# Mutating a minibinder against an HD domain-containing protein

The target was an HD domain-containing protein from the Solemya velum gill symbiont.

Target sequence: MISIAQTNLQLYRQLIACRWSDRELKAARAAYELAMELFPCRFRSSGKPFVSHLVGTASVLAVCDFPPDVVIAGLLHAVYLQGDFLDGEKGITEKRRKFIAQKFGKRVEGAIAGYSKLPWDLSVVTKLLGTSTSLGELERKILAIRIANDIDDHLDCGMVLSNKTEKIEAGNGEPHPLSRLAIRNELQQLSELVDEVYADQYETELPDVLRSGKSVSFDIKSTNS

Starting binder sequence: MSRVEEARELLEREMRRNGDEELFDLVDRLVREASPGDLLFFARLYFLKRSHPGRYPEDTYEAHVADLIAQARRARRRRRRRRR

Computed backbone of the complex, before any changes:
């Protein structure tokens, strides 16, 4: 089984093993440092630190052999909708887009913006499964990042154990819709990870006190305001 | 007794049982200084790694401790900038 990095040091080691250039590694470090600035004291519903989720999303993409622009976009995928830029604004703004494009390039920024603009639920996935037209290059990158995001959210049983409603569920006895969608778009390694991560994670035994929910770690506010 | 305090007692007991008491003392100190929410995650991660040893790199727990230190430093710097 391929291990998914959950920390910057683990991710950096994986990128070196993927033979990223010094420039690409420098860009990855800059992306991680920005994530640390924009997501302090933020947590996923599972209790996992938000930055750890960003690292895991990037690691999924890296171990599935996606190019550096996709991996870096994965690391920064949530900056527009959930990052705290300290500018008093919300969402996708031209100032934020110019900042990201200037620092990481238009290809990285375009993928992040595309990810941020794409609603992600069962109805969207079903529509994509029903479409006969192949996806363009940017659309495939956005799809990969969306699937990688969901893989990391399930990596530690977090979605199952957090008592959160699943947005995208398999029918009884059917392959998972994300696995099917990945196969249809020539994303075989992502499909394999969906199948592995979603299988057998539901039987992890945790004491009740350790189960996530609407609890303590989700709404810890920073002192930033 | 709060949920965080209950999780702390459970994590301490399990880590001491397994010979990880020095690591527990470090995690406990850092979480008290940085964020109470991190304790629930660290306790959960300790049990999850035992259930899924091949899912994560073997140094995942220690690497998360290192990242907690970096996170706390950035949060502290950010609070100082806003108070000025």
């Amino acid at each position: 089984m391929i291990s998914i990095a959950q920390t910057n040091l683990q991710l950096y080691r994986q990128l070196i093993a993927c033979r990223w250039s010094d420039r690409e590694l420098k860009a990855a470090r800059a992306a991680y440092e920005l994530a640390m600035e924009l997501f302090p004291c933020r947590f996923r519903s599972s209790g996992k630190p938000f930055v750890s989720h960003l690292v895991g999303t990037a690691s999924v993409l890296a171990v599935c052999d996606f190019p550096p622009d996709v991996v870096i976009a994965g690391l920064l995928h949530a900056v527009y909708l959930q990052g705290d830029f300290l500018d008093g604004e919300k969402g996708i703004t031209e100032k934020r887009r110019k900042f990201i494009a200037q620092k990481f390039g238009k290809r990285v920024e375009g993928a992040i913006a595309g990810y941020s603009k794409l609603p992600w639920d069962l109805s969207v996935v079903t529509k994509l499964l029903g479409t006969s037209t192949s996806l363009g290059e940017l659309e495939r990158k956005i799809l990969a990042i969306r699937i990688a995001n969901d893989i990391d959210d399930h990596l530690d049983c977090g979605m199952v154990l957090s008592n959160k409603t699943e947005k995208i569920e398999a029918g009884n006895g059917e392959p998972h819709p994300l696995s099917r969608l990945a196969i249809r778009n020539e994303l075989q390694q992502l499909s394999e990870l969906v199948d592995e991560v979603y299988a057998d994670q539901y039987e992890t035994e945790l004491p009740d006190v350790l189960r996530s929910g609407k609890s303590v770690s989700f709404d810890i506010k920073s002192t930033n305001s | 007794m709060s949920r965080v305090e209950e999780a702390r007692e459970l994590l301490e007991r399990e880590m001491r049982r397994n010979g990880d008491e020095e690591l527990f003392d470090l995690v406990d100190r850092l979480v008290r200084e940085a964020s109470p929410g991190d304790l629930l995650f660290f306790a959960r991660l300790y049990f999850l790694k035992r259930s899924h040893p091949g899912r994560y790199p073997e140094d995942t727990y220690e690497a998360h401790v290192a990242d907690l230190i970096a996170q706390a430093r950035r949060a502290r710097r950010r609070r100082r900038r806003r108070r000025r």

All structures and outcomes here were computed, and none was confirmed by experiment.

## Phe47Tyr

As a variant of the starting design, Phe47Tyr was predicted to bind about equally well. In binder helix 3, either ring lay against target Pro207 and Leu210, and tyrosine also reached Leu206. This hydrophobic patch seemed to tolerate the hydroxyl without rewarding it, so the starting design remained the baseline.

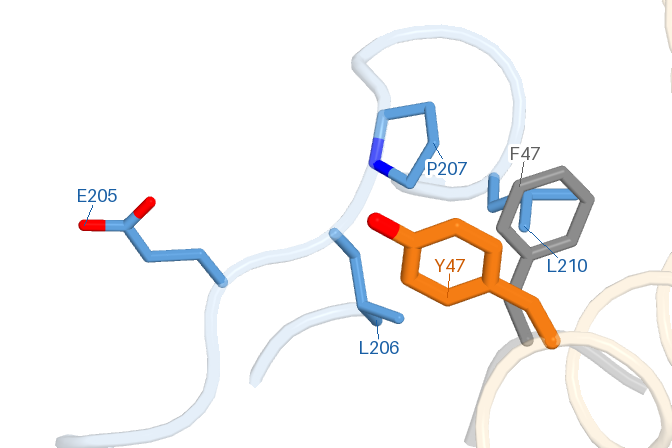
Phe47Tyr beside target Leu206, Pro207 and Leu210, with the old side chain gray, the new one orange and target residues blue. In every panel, a dashed line is a polar contact in that particular model; the text follows the consensus of the predictions, so the two can differ.

## Ala63Gln + Ala70Arg

Applied to the baseline, Ala63Gln + Ala70Arg favored predicted binding and was carried forward. In helix 4, Gln63 kept alanine's contacts with target Thr7 and Gln10 and added Leu9, while Arg70 only grazed target Tyr32 and Met36. Glutamine's reach may have helped, but neither mutation was tested alone.

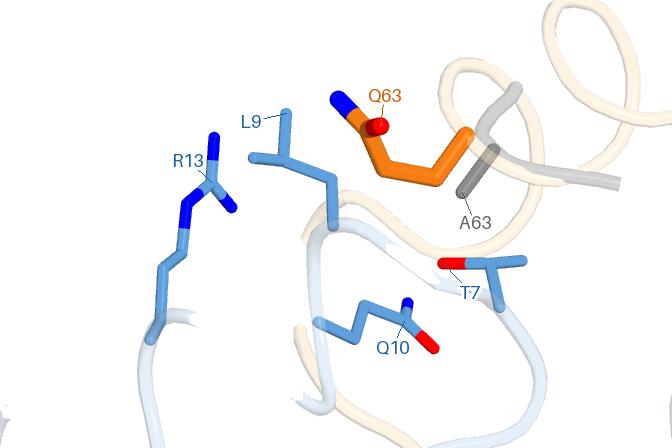
Ala63Gln beside target Thr7, Leu9 and Gln10.

## Arg55Leu + Gln63His

With Arg55Leu + Gln63His, binding was expected to be poorer. Arg55, in the binder's loop, had formed a salt bridge with target Asp200 and hydrogen bonds to the Ile4 and Leu155 backbones; leucine touched only target Tyr202. His63 kept glutamine's partners, making the loop the likelier cause.

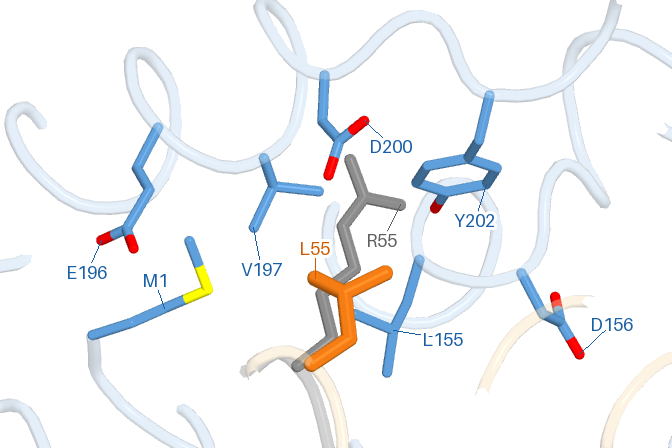
Arg55Leu beside target Leu155, Asp200 and Tyr202.

## Thr60Ser + Asp67Glu

The Thr60Ser + Asp67Glu mutant, set against the baseline, was modelled as binding more weakly. Ser60 preserved the loop's hydrogen bond to target Gln10. In helix 4, Glu67 traded packing against target Thr7 for a hydrogen bond to Tyr32. These contacts did not clearly explain the decline.

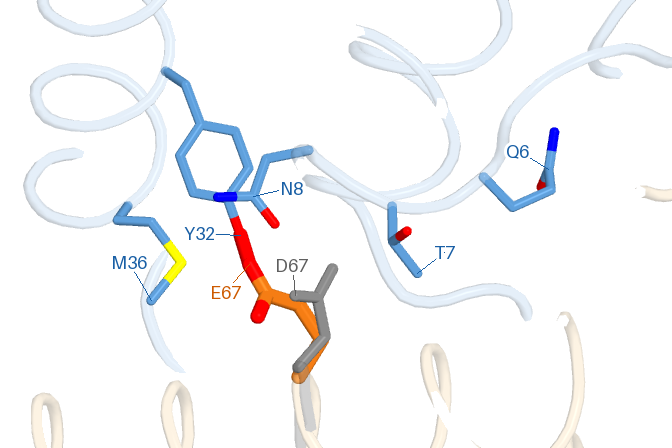
Asp67Glu beside target Thr7 and Tyr32.

## Glu6Gly + Asp67Glu

Computationally, the binder carrying Glu6Gly + Asp67Glu bound less favorably than the baseline. Glu67 made the same trade, while Gly6 nearly lost contact with target Val209. Glycine's flexibility may also have destabilized binder helix 1.

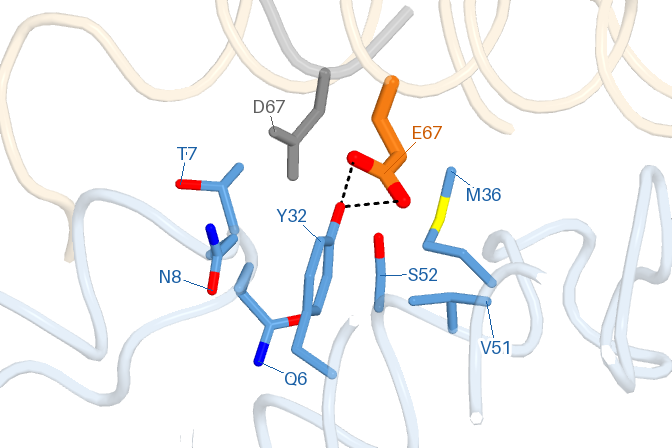
Asp67Glu beside target Thr7, Tyr32 and Ser52.

## Glu6Val + Arg74Glu

As a variant of the baseline, Glu6Val + Arg74Glu was a weaker predicted binder. Val6 still rested on target Val209. In helix 4, Arg74 had paired with target Glu33 and touched Met36, whereas glutamate found no lasting partner, plausibly because this acidic surface repelled it.

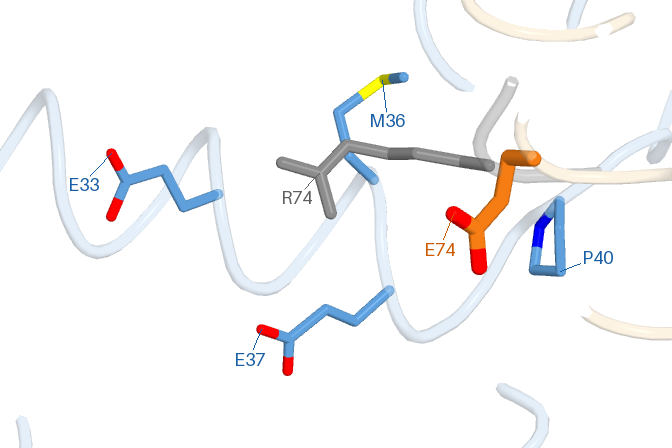
Arg74Glu beside target Glu33, Met36 and Glu37.

## Gln63Tyr

Applied to the baseline, Gln63Tyr disfavored predicted binding. Tyrosine met the same target residues as glutamine: Thr7, Leu9 and Gln10. Binder Thr60 and His64 gained contact with target Gln6, but binder Asp67 lost target Thr7, suggesting that the bulky ring shifted its neighbors.

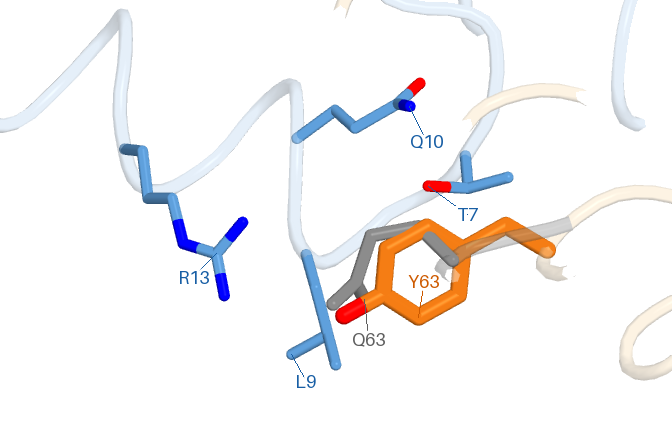
Gln63Tyr beside target Thr7, Leu9 and Gln10.

## Glu6Asp + Arg55Gln

With Glu6Asp + Arg55Gln, the expectation was poorer binding. The mutant could not be placed reliably, leaving its contacts unknown. Neutral glutamine could not have replaced Arg55's salt bridge to target Asp200, though shortening binder Glu6 beside target Val209 may also have mattered.

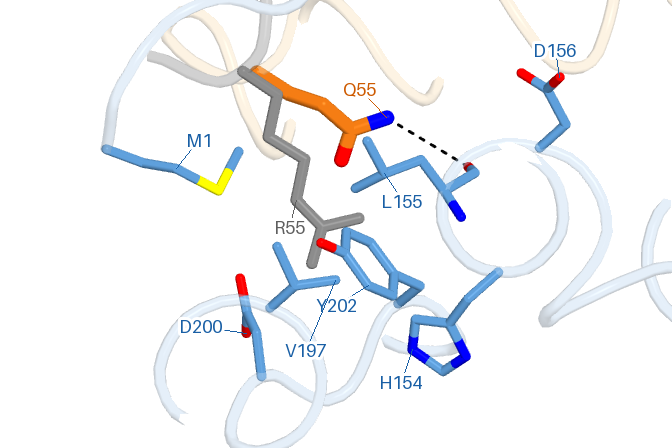
Arg55Gln beside target Met1, Leu155 and Asp200.

## Gly54Leu + Asp59Asn

The Gly54Leu + Asp59Asn mutant bound more weakly than the baseline in the prediction. The binder's loop lost Gly54's backbone hydrogen bond to target Ser3, Asp59's salt bridge to target Arg13, and Arg55's backbone bond to target Ile4. Both new residues merely brushed the target, so loop shape and charge were both plausible causes.

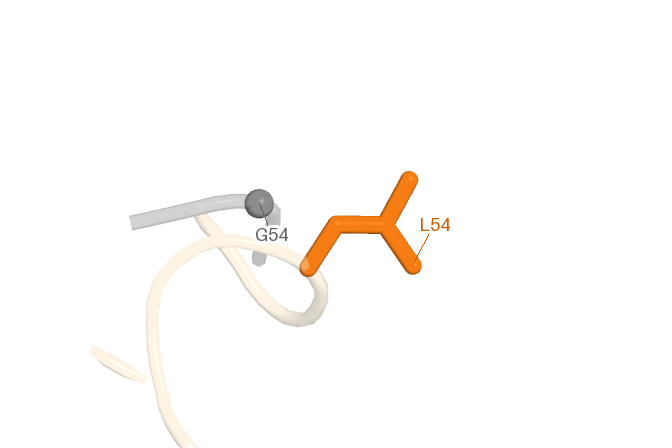
Gly54Leu, with no target residue near enough to be drawn.

## Arg44Gln

Computationally, the binder carrying Arg44Gln bound far less favorably than the baseline. From helix 3, arginine had hydrogen-bonded to the backbones of target Ser46 and Leu210 and lain against Leu206. No trustworthy arrangement emerged for the mutant; perhaps glutamine was too short to bridge those sites.

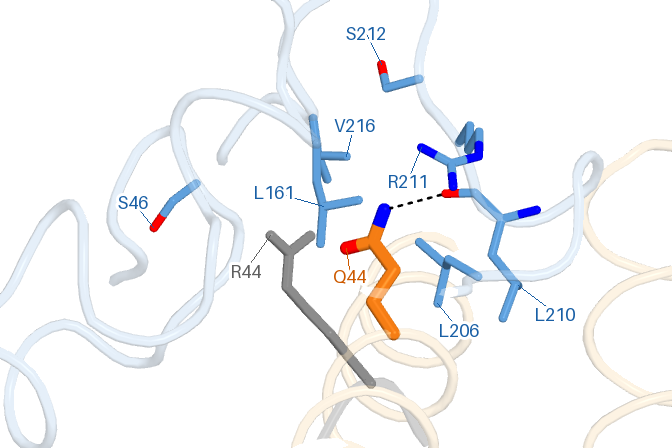
Arg44Gln beside target Ser46, Leu206 and Leu210.

## Asp59Lys

As a variant of the baseline, Asp59Lys was predicted to be a far weaker binder. Its placement was uncertain, but reversing this loop charge probably turned attraction to target Arg13 into repulsion.

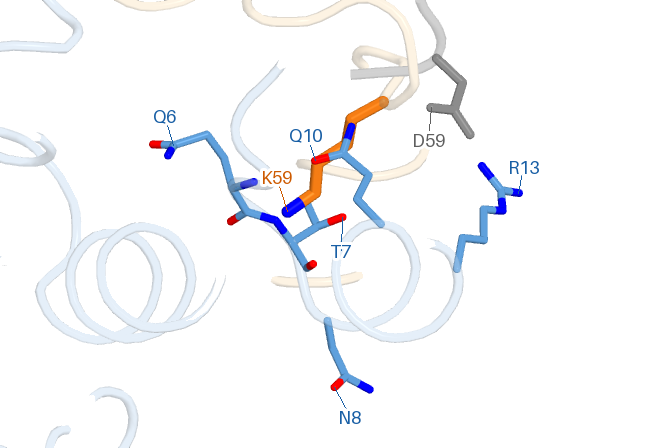
Asp59Lys, laid onto the earlier design's pose, beside target Gln10 and Arg13.

## Gly37Gln + Gln71Ser

Applied to the baseline, Gly37Gln + Gln71Ser strongly favored predicted binding, and this mutant became the new baseline. In helix 3, Gln37 settled against target Phe43, which glycine had hardly reached. In helix 4, Ser71 kept contact with target Met36 and added a hydrogen bond to the Cys41 backbone. Enlarging one residue and shrinking another may have seated the helices better, although contacts were both gained and lost elsewhere and neither mutation was isolated.

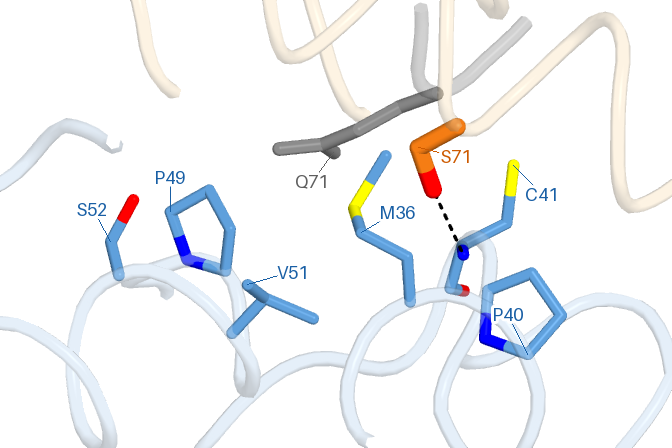
Gln71Ser beside target Met36, Pro40 and Cys41.

## Arg3Pro + Arg44Tyr

With Arg3Pro + Arg44Tyr, binding was expected to be much poorer, and no dependable complex emerged. Binder Arg3 and Arg44 had hydrogen-bonded to the backbones of target Val209 and Gly47, respectively. Proline could not donate such a bond from helix 1, and tyrosine probably mimicked arginine poorly.

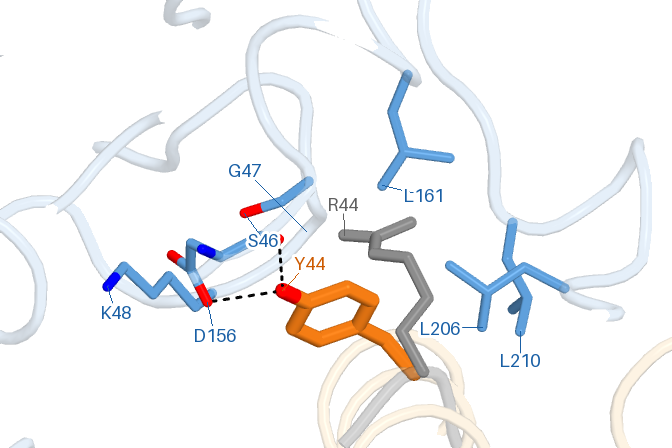
Arg44Tyr beside target Gly47, Leu161 and Leu210.

## Asp59Tyr

The Asp59Tyr mutant was modelled as binding far more weakly than the baseline. Its position on the target was unresolved. Like asparagine and lysine, tyrosine removed the negative charge facing target Arg13, suggesting that this charge mattered.

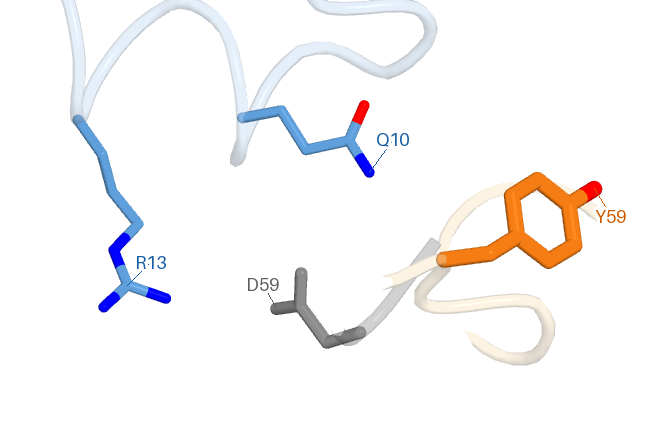
Asp59Tyr beside target Gln10 and Arg13.

## Phe47Gln + Arg55Asn

Computationally, the binder carrying Phe47Gln + Arg55Asn compared unfavorably with the baseline. Gln47 kept target Pro207 but lost Leu206 and Leu210. Asn55 hydrogen-bonded to target Ile4 and Tyr202 but lacked the Asp200 salt bridge. The new bonds apparently did not repay the lost hydrophobic packing and charge pairing.

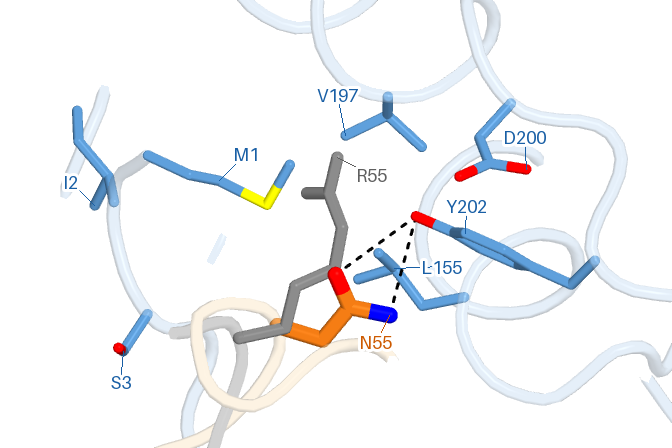
Arg55Asn beside target Leu155, Asp200 and Tyr202.

## Phe41Tyr

As a variant of the baseline, Phe41Tyr was a stronger predicted binder and was kept. Both rings lay against target Lys48 and Pro49 from helix 3. Nearby, binder Gln37 gained a hydrogen bond to the backbone of target Gly47, and binder Asp38 met target Phe43, though some other contacts disappeared. The hydroxyl had no evident partner in this model, so the benefit may have been indirect.

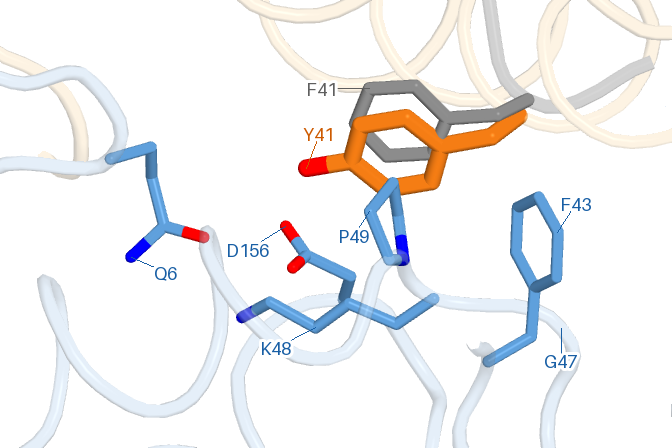
Phe41Tyr beside target Gln6, Lys48 and Pro49.

## Pro36Asn + Arg74Tyr

Applied to the baseline, Pro36Asn + Arg74Tyr strongly disfavored predicted binding. Binder position 36, in helix 3, had no consistent target contact before or after. Tyr74 hydrogen-bonded to target Glu33 but gave up arginine's salt bridge with Glu37. Lost charge was a plausible cause, though replacing proline could also have altered the fold.

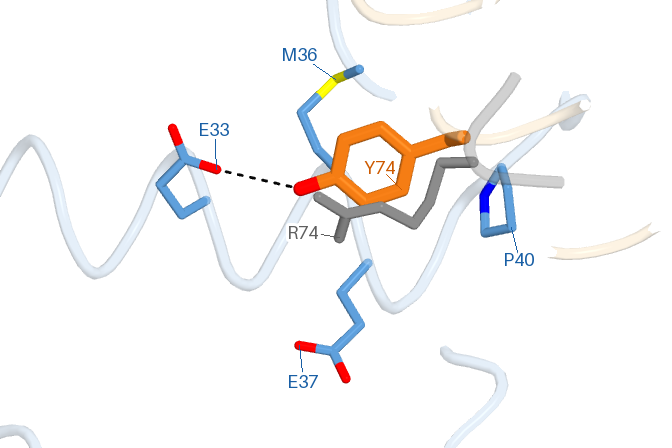
Arg74Tyr beside target Glu33, Met36 and Glu37.

## His52Arg + Asp67Gln

With His52Arg + Asp67Gln, binding was expected to be better, and both were kept. In the loop, Arg52 rested on target Asp200, which histidine had only skimmed. Gln67 retained aspartate's hydrogen bond to the backbone of target Asn8, added bonds to Gln6, Tyr32 and Ser52, and touched Thr7. Its amide, able both to donate and accept hydrogen bonds, may have suited this site better than either acid, though Arg52's share was unknown.

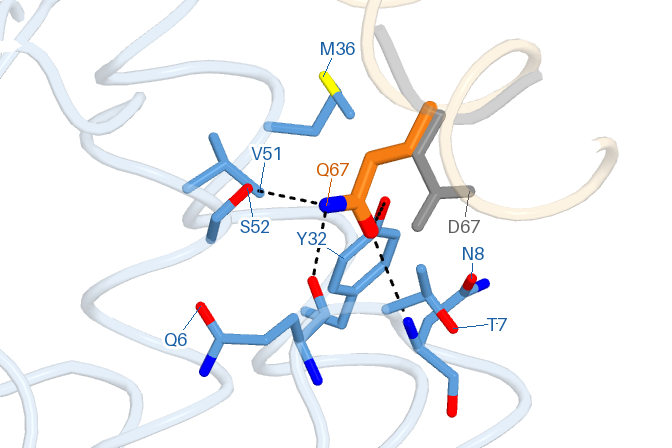
Asp67Gln beside target Gln6, Asn8, Tyr32 and Ser52.

## The resulting design

The best design carried Gly37Gln + Phe41Tyr + His52Arg + Ala63Gln + Asp67Gln + Ala70Arg + Gln71Ser. It was predicted to bind far better than the start, with a confidently modelled interface.

Final binder sequence: MSRVEEARELLEREMRRNGDEELFDLVDRLVREASPQDLLYFARLYFLKRSRPGRYPEDTYEQHVAQLIRSARRARRRRRRRRR

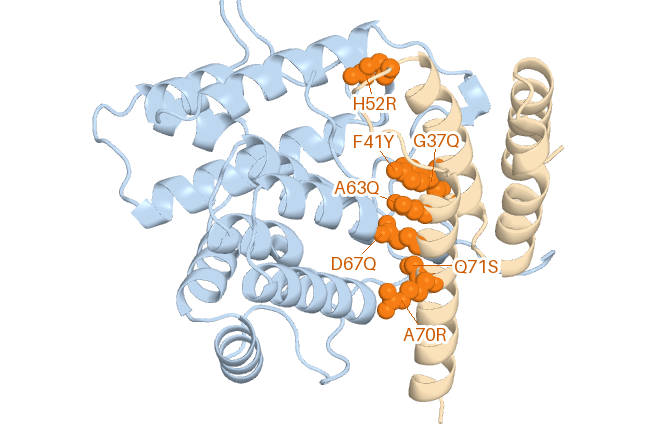
The final complex, with the target pale blue, the binder pale orange and side chains that differ from the start as orange spheres.

## What this target wanted from a binder

The predictions favored keeping binder Arg44, which reached the target backbone, and binder Arg55 and Arg74, which faced target Asp200 and Glu37. They also favored binder Asp59, although in the final model it contacted target Gln10 rather than Arg13. An aromatic ring at binder position 47 suited target Pro207 and Leu210, and tyrosine was preferred at binder position 41.

The other predicted gains came in pairs: binder Gln63 with Arg70, Gln37 with the small Ser71, and Arg52 with Gln67. Several of these polar side chains hydrogen-bonded to the target backbone.

The predictions argued most directly against replacing binder Arg44 or Asp59, or placing tyrosine at 63. Less certainly, because the evidence came from double mutants, they disfavored losing the binder's positive charge at 55 or 74, glutamate at 67, and leucine at 54.